User: What is the target, and where does the binder sit?

Advisor: It is a DsrE/DsrF-like family protein. The site combines loop residues, including a tryptophan and a neighboring phenylalanine, with helical surface bearing tyrosine, serines and charged side chains. No experiment lies behind any of this: structures and binding outcomes alike are computed.

User: The target sequence is: MNRSIIIRSAALAGLLALASAPSVAPQFFSDPAVVPRAIHEPYARQKVVYHITQGGGWFGRDHAARLQSMLNHVNAVGRDKLDMVAILQGDGASLLYDAASNSKLSGMVDRLRRAGIRFVICRNTLVGRNYPVEDLYGATASDLVPAGVAEVVDLQQKGYVLVRL

The starting design, an 82-residue helical minibinder, is: MNKEVKKEFKKAKKDFDKFIKKYGGASEEVEEFEEDFTDMYKDFVKKHEKADPNSERFIARAQKFLSGLRPPLDYMMQKYDQ

Folding the sequences together gives this model.
């Protein structure tokens, strides 16, 4: 049998589909195909700083979830109206370190970079973890800041809104 | 040492193969674990196939990689073997 993750995730989708019983009643199903689209006025211009300090968890799943949330943010606002900075500090620096060995992570980082998102790295973190900047996926010395927390404060003083990831 | 990291790298793959041979298909959890482990292992091997296995940078990367795979593997083995 040609089986894929989608087929196994179809057991989860099948459970969601069971929750999507149709009728003349309003649709309250948890099935993704039935969930109504959000109707919202276009968002105005936003400036956001994401402060990422925790590691990726098993198989990098937590980093993948963070990157997906950032992509969702880009899609909802539009890259032309969004100035997004992600500051990687502490265990959060593993986002780019692990992306060098994980195509799921590097692919999402590439999509974000193409959308204009900047990944900024706490230099103190690299020193403390003995990470050469060259080992961080797509990073260069120009991506370093002296201290991640100082950059978070600096950006907020420049009108960026902090979102913790 | 690179000898010890290489040994642990092989042991993790060996333990994974034995686990899947015994429990493959047993649950959705096992199938998700199998894909995640397999995808990450294949990515690592492919992306570093030309790396110098004795370089300090590769050894550090391999150690970090193993620290992300060993705990979930141990969890699954402990859960399913009792």
């Amino acid at each position: 049998m040609n089986r894929s993750i989608i087929i196994r995730s179809a057991a989860l989708a099948g459970l969601l589909a069971l929750a999507s019983a149709p009728s003349v009643a309003p649709q309250f199903f948890s099935d993704p195909a039935v969930v109504p689209r959000a109707i919202h006025e276009p968002y105005a211009r936003q400036k956001v700083v994401y402060h990422i300090t925790q590691g990726g968890g098993w198989f990098g799943r937590d980093h993948a979830a963070r990157l997906q949330s950032m992509l969702n943010h880009v899609n909802a606002v539009g890259r032309d109206k969004l100035d997004m900075v992600a500051i990687l500090q502490g265990d959060g620096a593993s986002l780019l370190y692990d992306a060098a060995s994980n195509s799921k992570l590097s692919g999402m980082v590439d999509r974000l970079r193409r959308a204009g998102i900047r990944f900024v790295i706490c230099r103190n973190t690299l020193v403390g973890r003995n990470y050469p900047v060259e080992d961080l996926y797509g990073a260069t010395a120009s991506d370093l800041v002296p201290a991640g927390v100082a950059e978070v404060v600096d950006l907020q003083q420049k009108g960026y809104v902090l979102v913790r990831l | 040492m690179n000898k010890e990291v290489k040994k642990e790298f092989k042991k993790a793959k060996k333990d994974f193969d034995k686990f899947i041979k015994k429990y493959g298909g047993a649950s959705e959890e096992v199938e998700e674990f199998e894909e995640d482990f397999t995808d990450m292992y294949k990515d690592f091997v492919k992306k570093h196939e030309k790396a110098d296995p004795n370089s300090e940078r590769f050894i550090a990367r391999a150690q970090k990689f193993l620290s992300g795979l060993r705990p979930p593997l141990d969890y699954m083995m402990q859960k399913y073997d009792q």

What does E28K do to the binder?

Advisor: Binder E28, in helix 2, has no stable contact with the target. Predicted binding is essentially unchanged. Lysine finds no lasting partner either, which probably explains why reversing the charge matters so little. The starting design remains the running best.

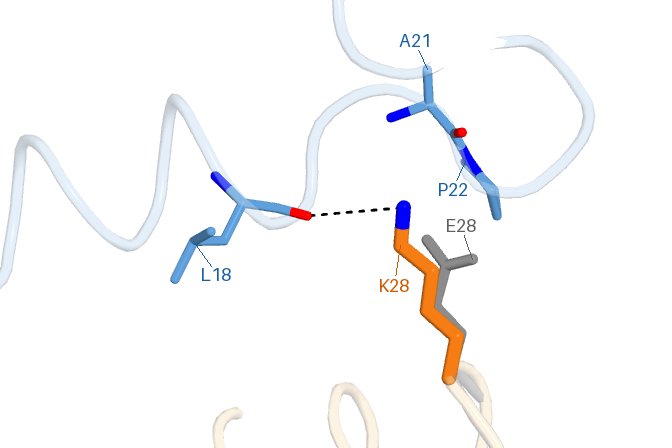
E28K near target L18, A21 and P22, with the old binder overlaid on the new pose, the old side chain gray, the new one orange and target residues blue. In every panel, a dashed line is a polar contact in that particular model; the description keeps to bonds found in a majority of the models.

User: What about R57W?

Advisor: Binder R57, in helix 3, forms a salt bridge with target D135. The mutant is predicted to bind much worse. Tryptophan only grazes D135, the binder shifts, and its F44, K47 and H48 lose contacts with target S101. A bulky, neutral ring seems a poor replacement for a positive charge beside this aspartate.

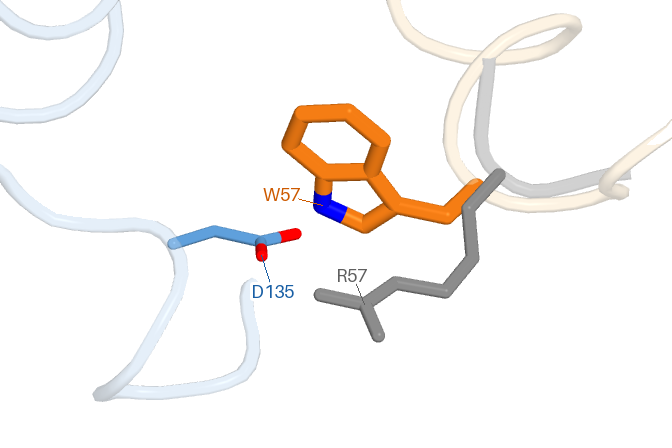
R57W beside target D135, with the old binder overlaid on the new pose.

User: And E31W+R61I?

Advisor: Binder E31, in helix 2, has no regular partner. Binder R61, in helix 3, lies against target Y97 and hydrogen-bonds to the backbone of Y97 and D135. The calculation strongly disfavors the pair. In a shifted pose, W31 meets target P26, F28 and F29, I61 holds nothing, and binder F44 and K47 lose contacts. Isoleucine cannot supply arginine's side-chain hydrogen bonds, though either substitution could be responsible.

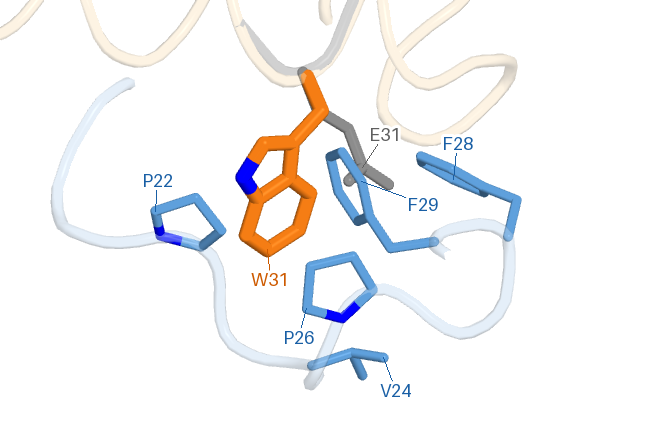
E31W near target P22, V24, P26, F28 and F29, with the old binder overlaid on the new pose.

User: How does E32M+P72G fare?

Advisor: Binder E32, in helix 2, makes no consistent contact, while P72, in helix 3, rests against target W58 and F59. Predicted binding is sharply reduced, and the binder cannot be placed reliably. Glycine would remove a rigid, nonpolar ring from that aromatic patch, but its effect is not isolated.

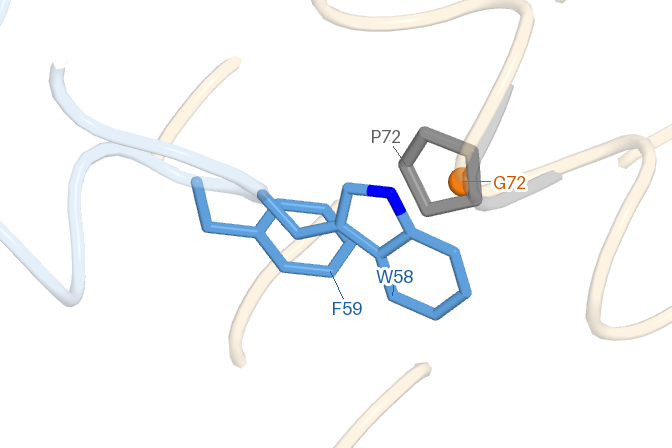
P72G overlaid on the earlier pose, beside target W58 and F59.

User: What happens with P72L alone?

Advisor: This replaces the same proline against target W58 and F59. The mutant is heavily disfavored by the calculation, with no dependable pose. Since leucine is also nonpolar, proline's compact shape or its constraint on the backbone probably matters.

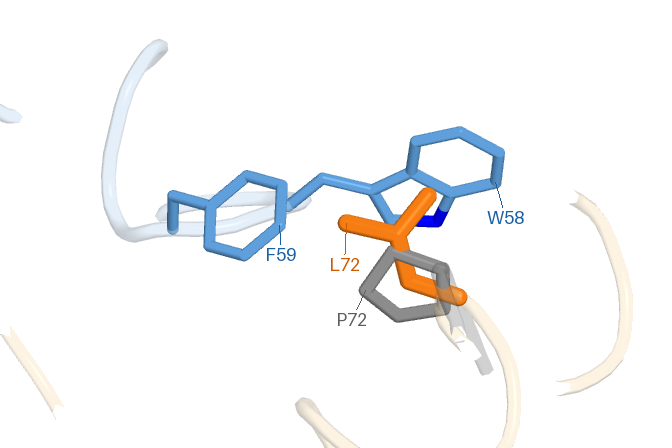
P72L overlaid on the earlier pose, beside target W58 and F59.

User: What of A60F+Y75R?

Advisor: Both lie in binder helix 3, where A60 brushes target Y97 and Y75 leans on target W58. Predicted binding is greatly reduced, and the pose is too uncertain to read. Lost aromatic packing at 75 and added bulk at 60 are both plausible causes.

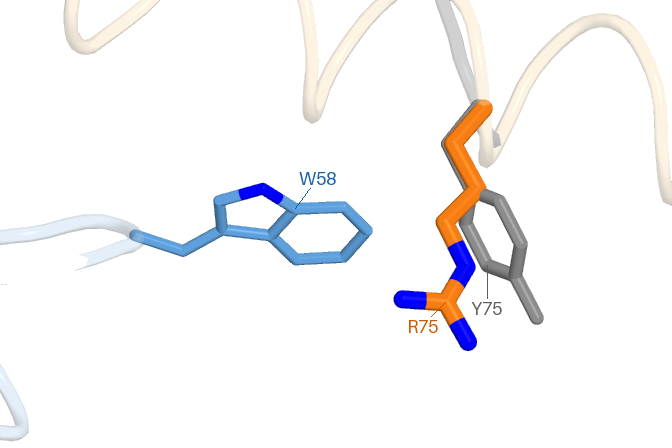
Y75R overlaid on the earlier pose, beside target W58.

User: And F37Q+K64Q?

Advisor: Binder F37, in helix 2, packs against target F59. Binder K64, in helix 3, lies along target Y97 and forms a salt bridge with D98. This mutant is predicted to bind far worse, and no trustworthy pose emerges. The glutamines remove an aromatic ring and a charge together, and either loss could matter.

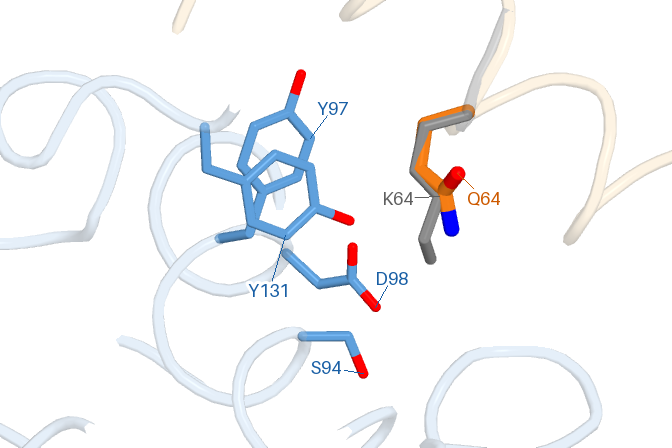
K64Q overlaid on the earlier pose, near target S94, Y97, D98 and Y131.

User: What does E28I+A60F do?

Advisor: Binder E28 has no fixed partner, and A60 only skims target Y97. The calculation disfavors this by a wide margin. I28 stays unengaged, F60 merely grazes target Y97, R129 and N130, and binder K47 and H48 lose contacts around target S101 and S103. Both mutants containing A60F fare badly, which suggests the ring fits poorly, though it never appears alone.

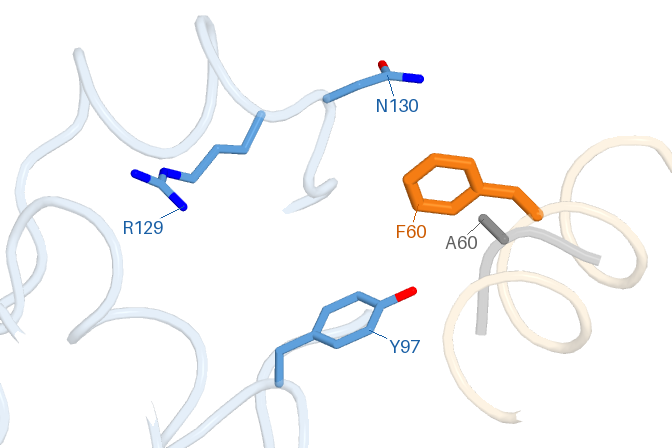
A60F near target Y97, R129 and N130.

User: How about K47L?

Advisor: Binder K47, in helix 2, touches target A100, S101 and S103 and hydrogen-bonds to S103. Predicted binding is improved, and this becomes the running best. Leucine keeps only the packing against S101, so the contacts do not explain the gain. Perhaps a nonpolar side chain is easier to bury here than a charge with no acidic partner.

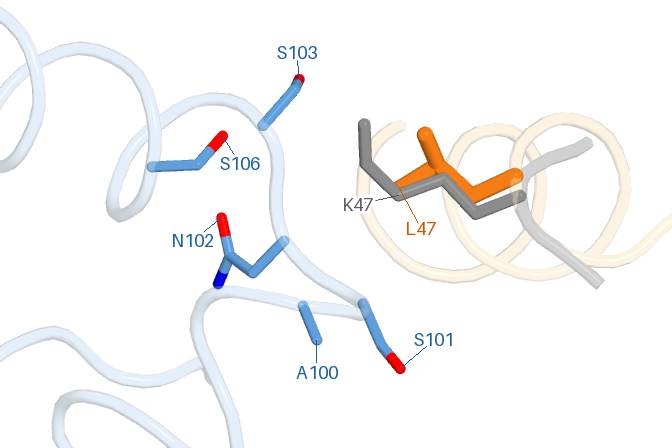
K47L near target A100, S101, N102, S103 and S106.

User: With K47L in place, what about A60G+K64E?

Advisor: Binder A60 lightly touches target Y97, and K64 contacts both Y97 and D98. The mutant is predicted to bind much worse than the running best. G60 loses touch, while E64 still lies on Y97 but has no salt bridge. Glutamate may repel D98, and glycine may loosen the helix.

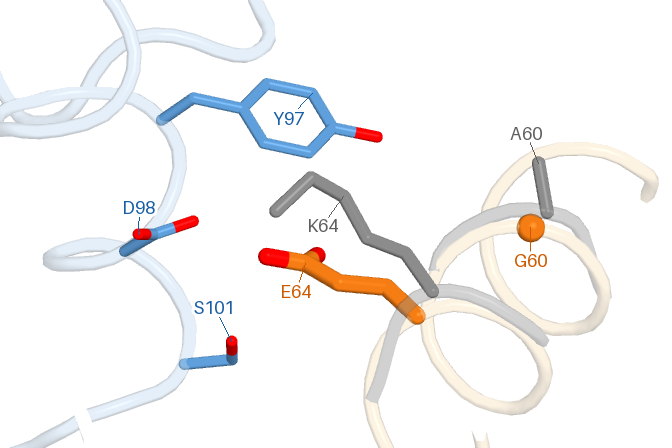
K64E and A60G near target Y97, D98 and S101, with the old binder overlaid on the new pose.

User: And D36N+K64G?

Advisor: Binder D36, in helix 2, touches target F59 and pairs with the target's R61, while K64 rests on target Y97 and pairs with D98. Predicted binding is steeply reduced. N36 retains F59, but G64 hardly reaches D98, and both salt bridges disappear. Binder R61 also loses a hydrogen bond to target S101 that it makes in the running best. A new backbone hydrogen bond from binder G68 to target F59 apparently cannot compensate.

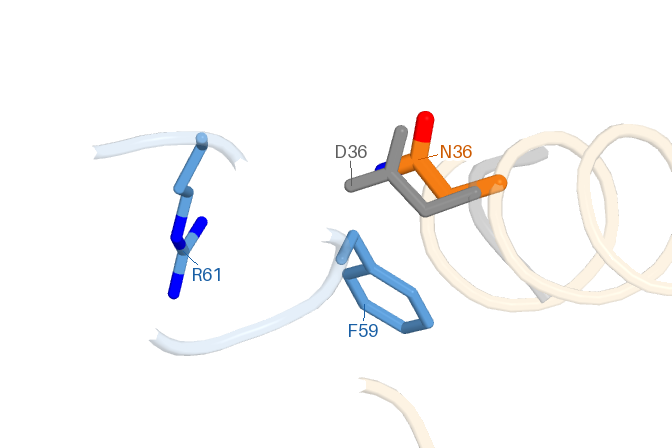
D36N beside target F59 and R61.

User: What comes of D43T+R57V?

Advisor: Binder D43, in helix 2, sits against target S103 and hydrogen-bonds to its side chain and backbone. Binder R57 pairs with target D135. The pair is strongly disfavored by the calculation, which yields no reliable placement. Lost polar contacts could explain this, as could the low helix propensity of both new residues.

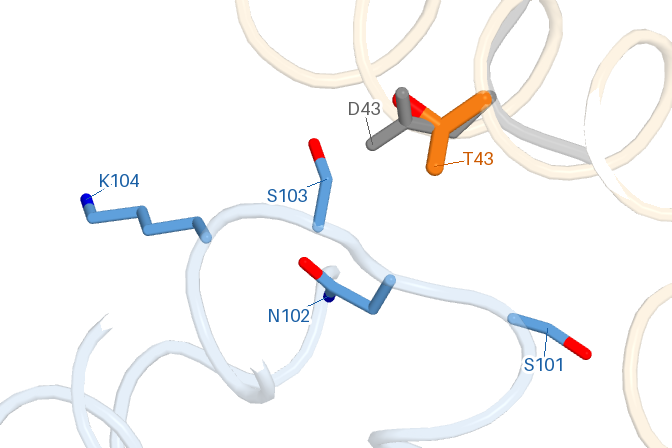
D43T overlaid on the earlier pose, near target S101, N102, S103 and K104.

User: And D43S+L69D?

Advisor: Binder D43 hydrogen-bonds to target S103, and L69, in helix 3, packs against target F59. The mutant is predicted to bind far worse. S43 touches target S101 instead of S103. D69 gains a backbone hydrogen bond with F59 but brings negative charge close to target D98. Some packing appears elsewhere, yet binder P72 leaves W58 and F59, and binder R61 loses its bond to S101. Charge repulsion and the lost hydrogen bonds may both contribute.

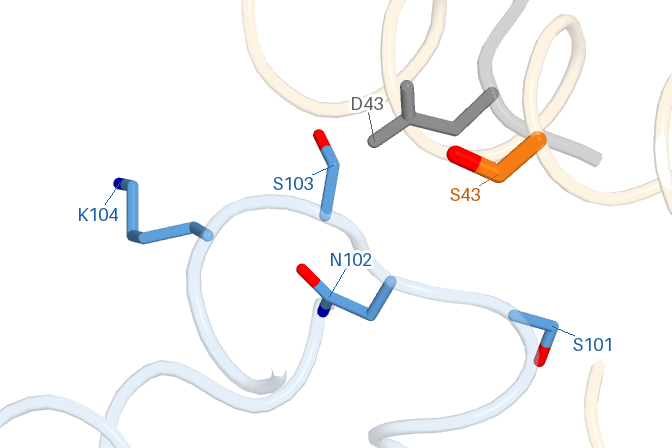
D43S near target S101, N102, S103 and K104.

User: What does H48Y do?

Advisor: Binder H48, in helix 2, hydrogen-bonds to target S101. Predicted binding is reduced. The pose moves and tyrosine makes no lasting contact, perhaps because its longer side chain cannot put a polar group where histidine does.

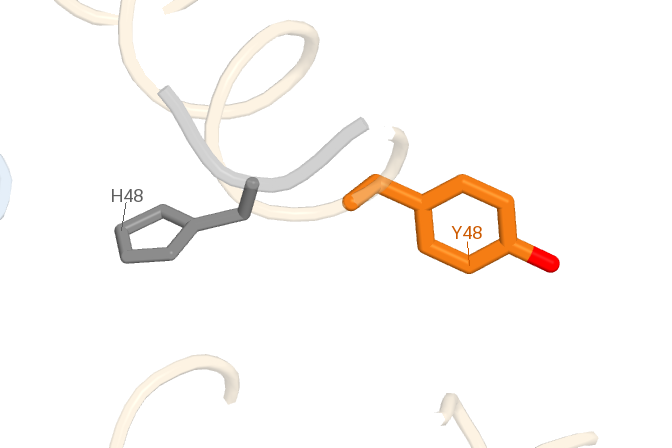
H48Y, with the old binder overlaid on the new pose and no target residue close enough to draw.

User: How does A12L+M40S fare?

Advisor: Binder A12, in helix 1, does not engage the target, while M40, in helix 2, packs against target F59. The calculation favors this mutant, making it the running best, with K47L retained. L12 stays off the interface and S40 only brushes F59, but the pose shifts and binder L47 gains packing against target N102. A smaller residue at 40 may let the helix settle differently, or L12 may firm up the fold. Neither can be credited alone.

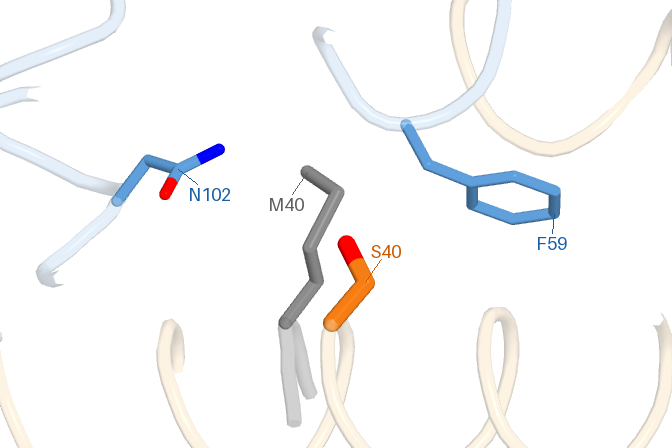
M40S near target F59 and N102.

User: On that design, what about F44L?

Advisor: Binder F44, in helix 2, lies against target S101. The mutant is predicted to bind worse. Leucine makes no stable contact and the binder shifts. Its D43 and F65 now meet S101, but L47 loses S101 and N102, and H48 loses its hydrogen bond. The larger ring probably helps seat this whole stretch.

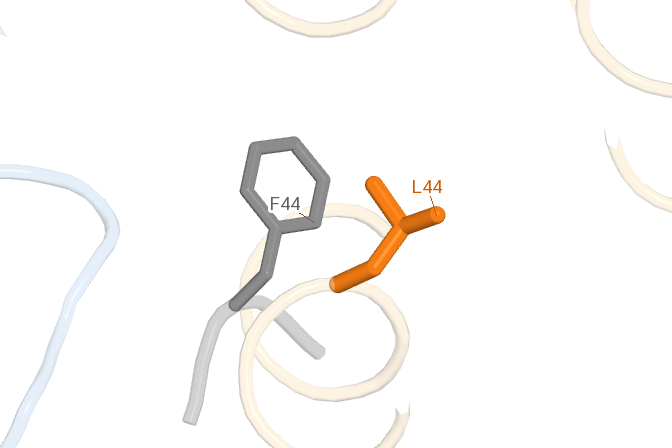
F44L, with the old binder overlaid on the new pose and no target residue close enough to draw.

User: And D36A+R57K?

Advisor: Binder D36 touches target F59 and pairs with the target's R61. Binder R57 pairs with target D135 and, in the running best, also rests on P132. Predicted binding is greatly reduced. The binder adopts a different pose, with A36 still on F59 but lacking the salt bridge, and K57 pairing with target E134 and D135 but leaving P132. Keeping a positive charge at 57 does not suffice in this pair, though the cost could come from either substitution.

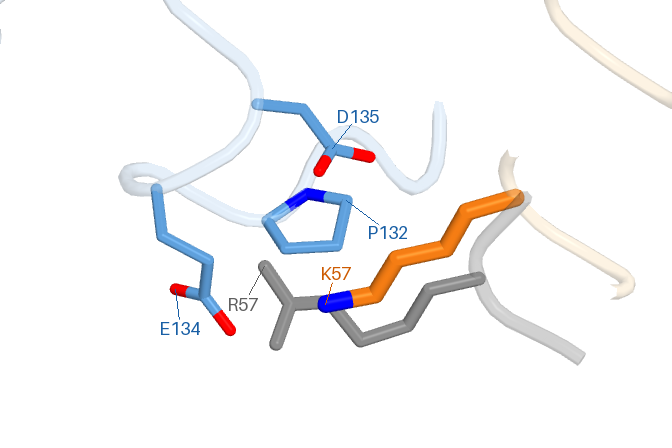
R57K near target P132, E134 and D135.

User: Which design is best overall?

Advisor: A12L+M40S+K47L, which has a confidently modelled interface and is predicted to bind far better than the start. Its sequence is: MNKEVKKEFKKLKKDFDKFIKKYGGASEEVEEFEEDFTDSYKDFVKLHEKADPNSERFIARAQKFLSGLRPPLDYMMQKYDQ

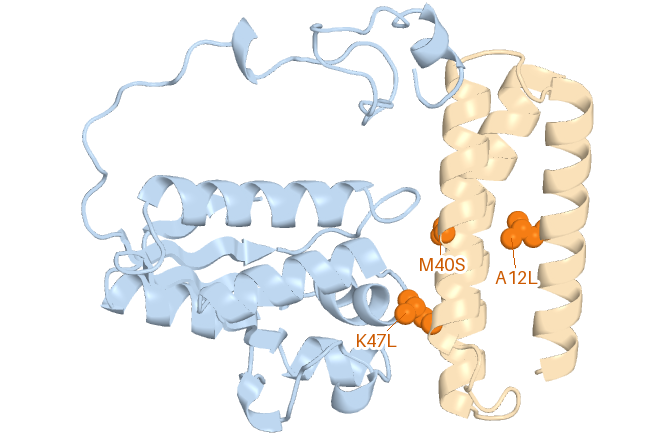
The final complex, with the target pale blue, the binder pale orange and side chains that differ from the start as orange spheres.

User: So what does this target want from a binder?

Advisor: The predictions favor nonpolar cover for target W58 and F59, supplied by binder F33, F37, L69, P72 and Y75, with proline preferred at 72. Around target S101 to S103, they favor phenylalanine at binder 44, leucine at 47, and hydrogen bonds from D43 and H48. Charges should be complementary: binder D36 with target R61, binder R57 with target D135, and binder K64 with target D98. Binder R61 adds packing on target Y97 and hydrogen bonds to nearby backbone and S101. Serine at binder 40 is favored together with leucine at 12.

The clearest things to avoid, each seen alone, are tryptophan at binder 57, leucine at 44 or 72, and tyrosine at 48. Paired substitutions also argue, less certainly, against bulk at binder 60, acidic side chains near target D98, and giving up the salt bridges.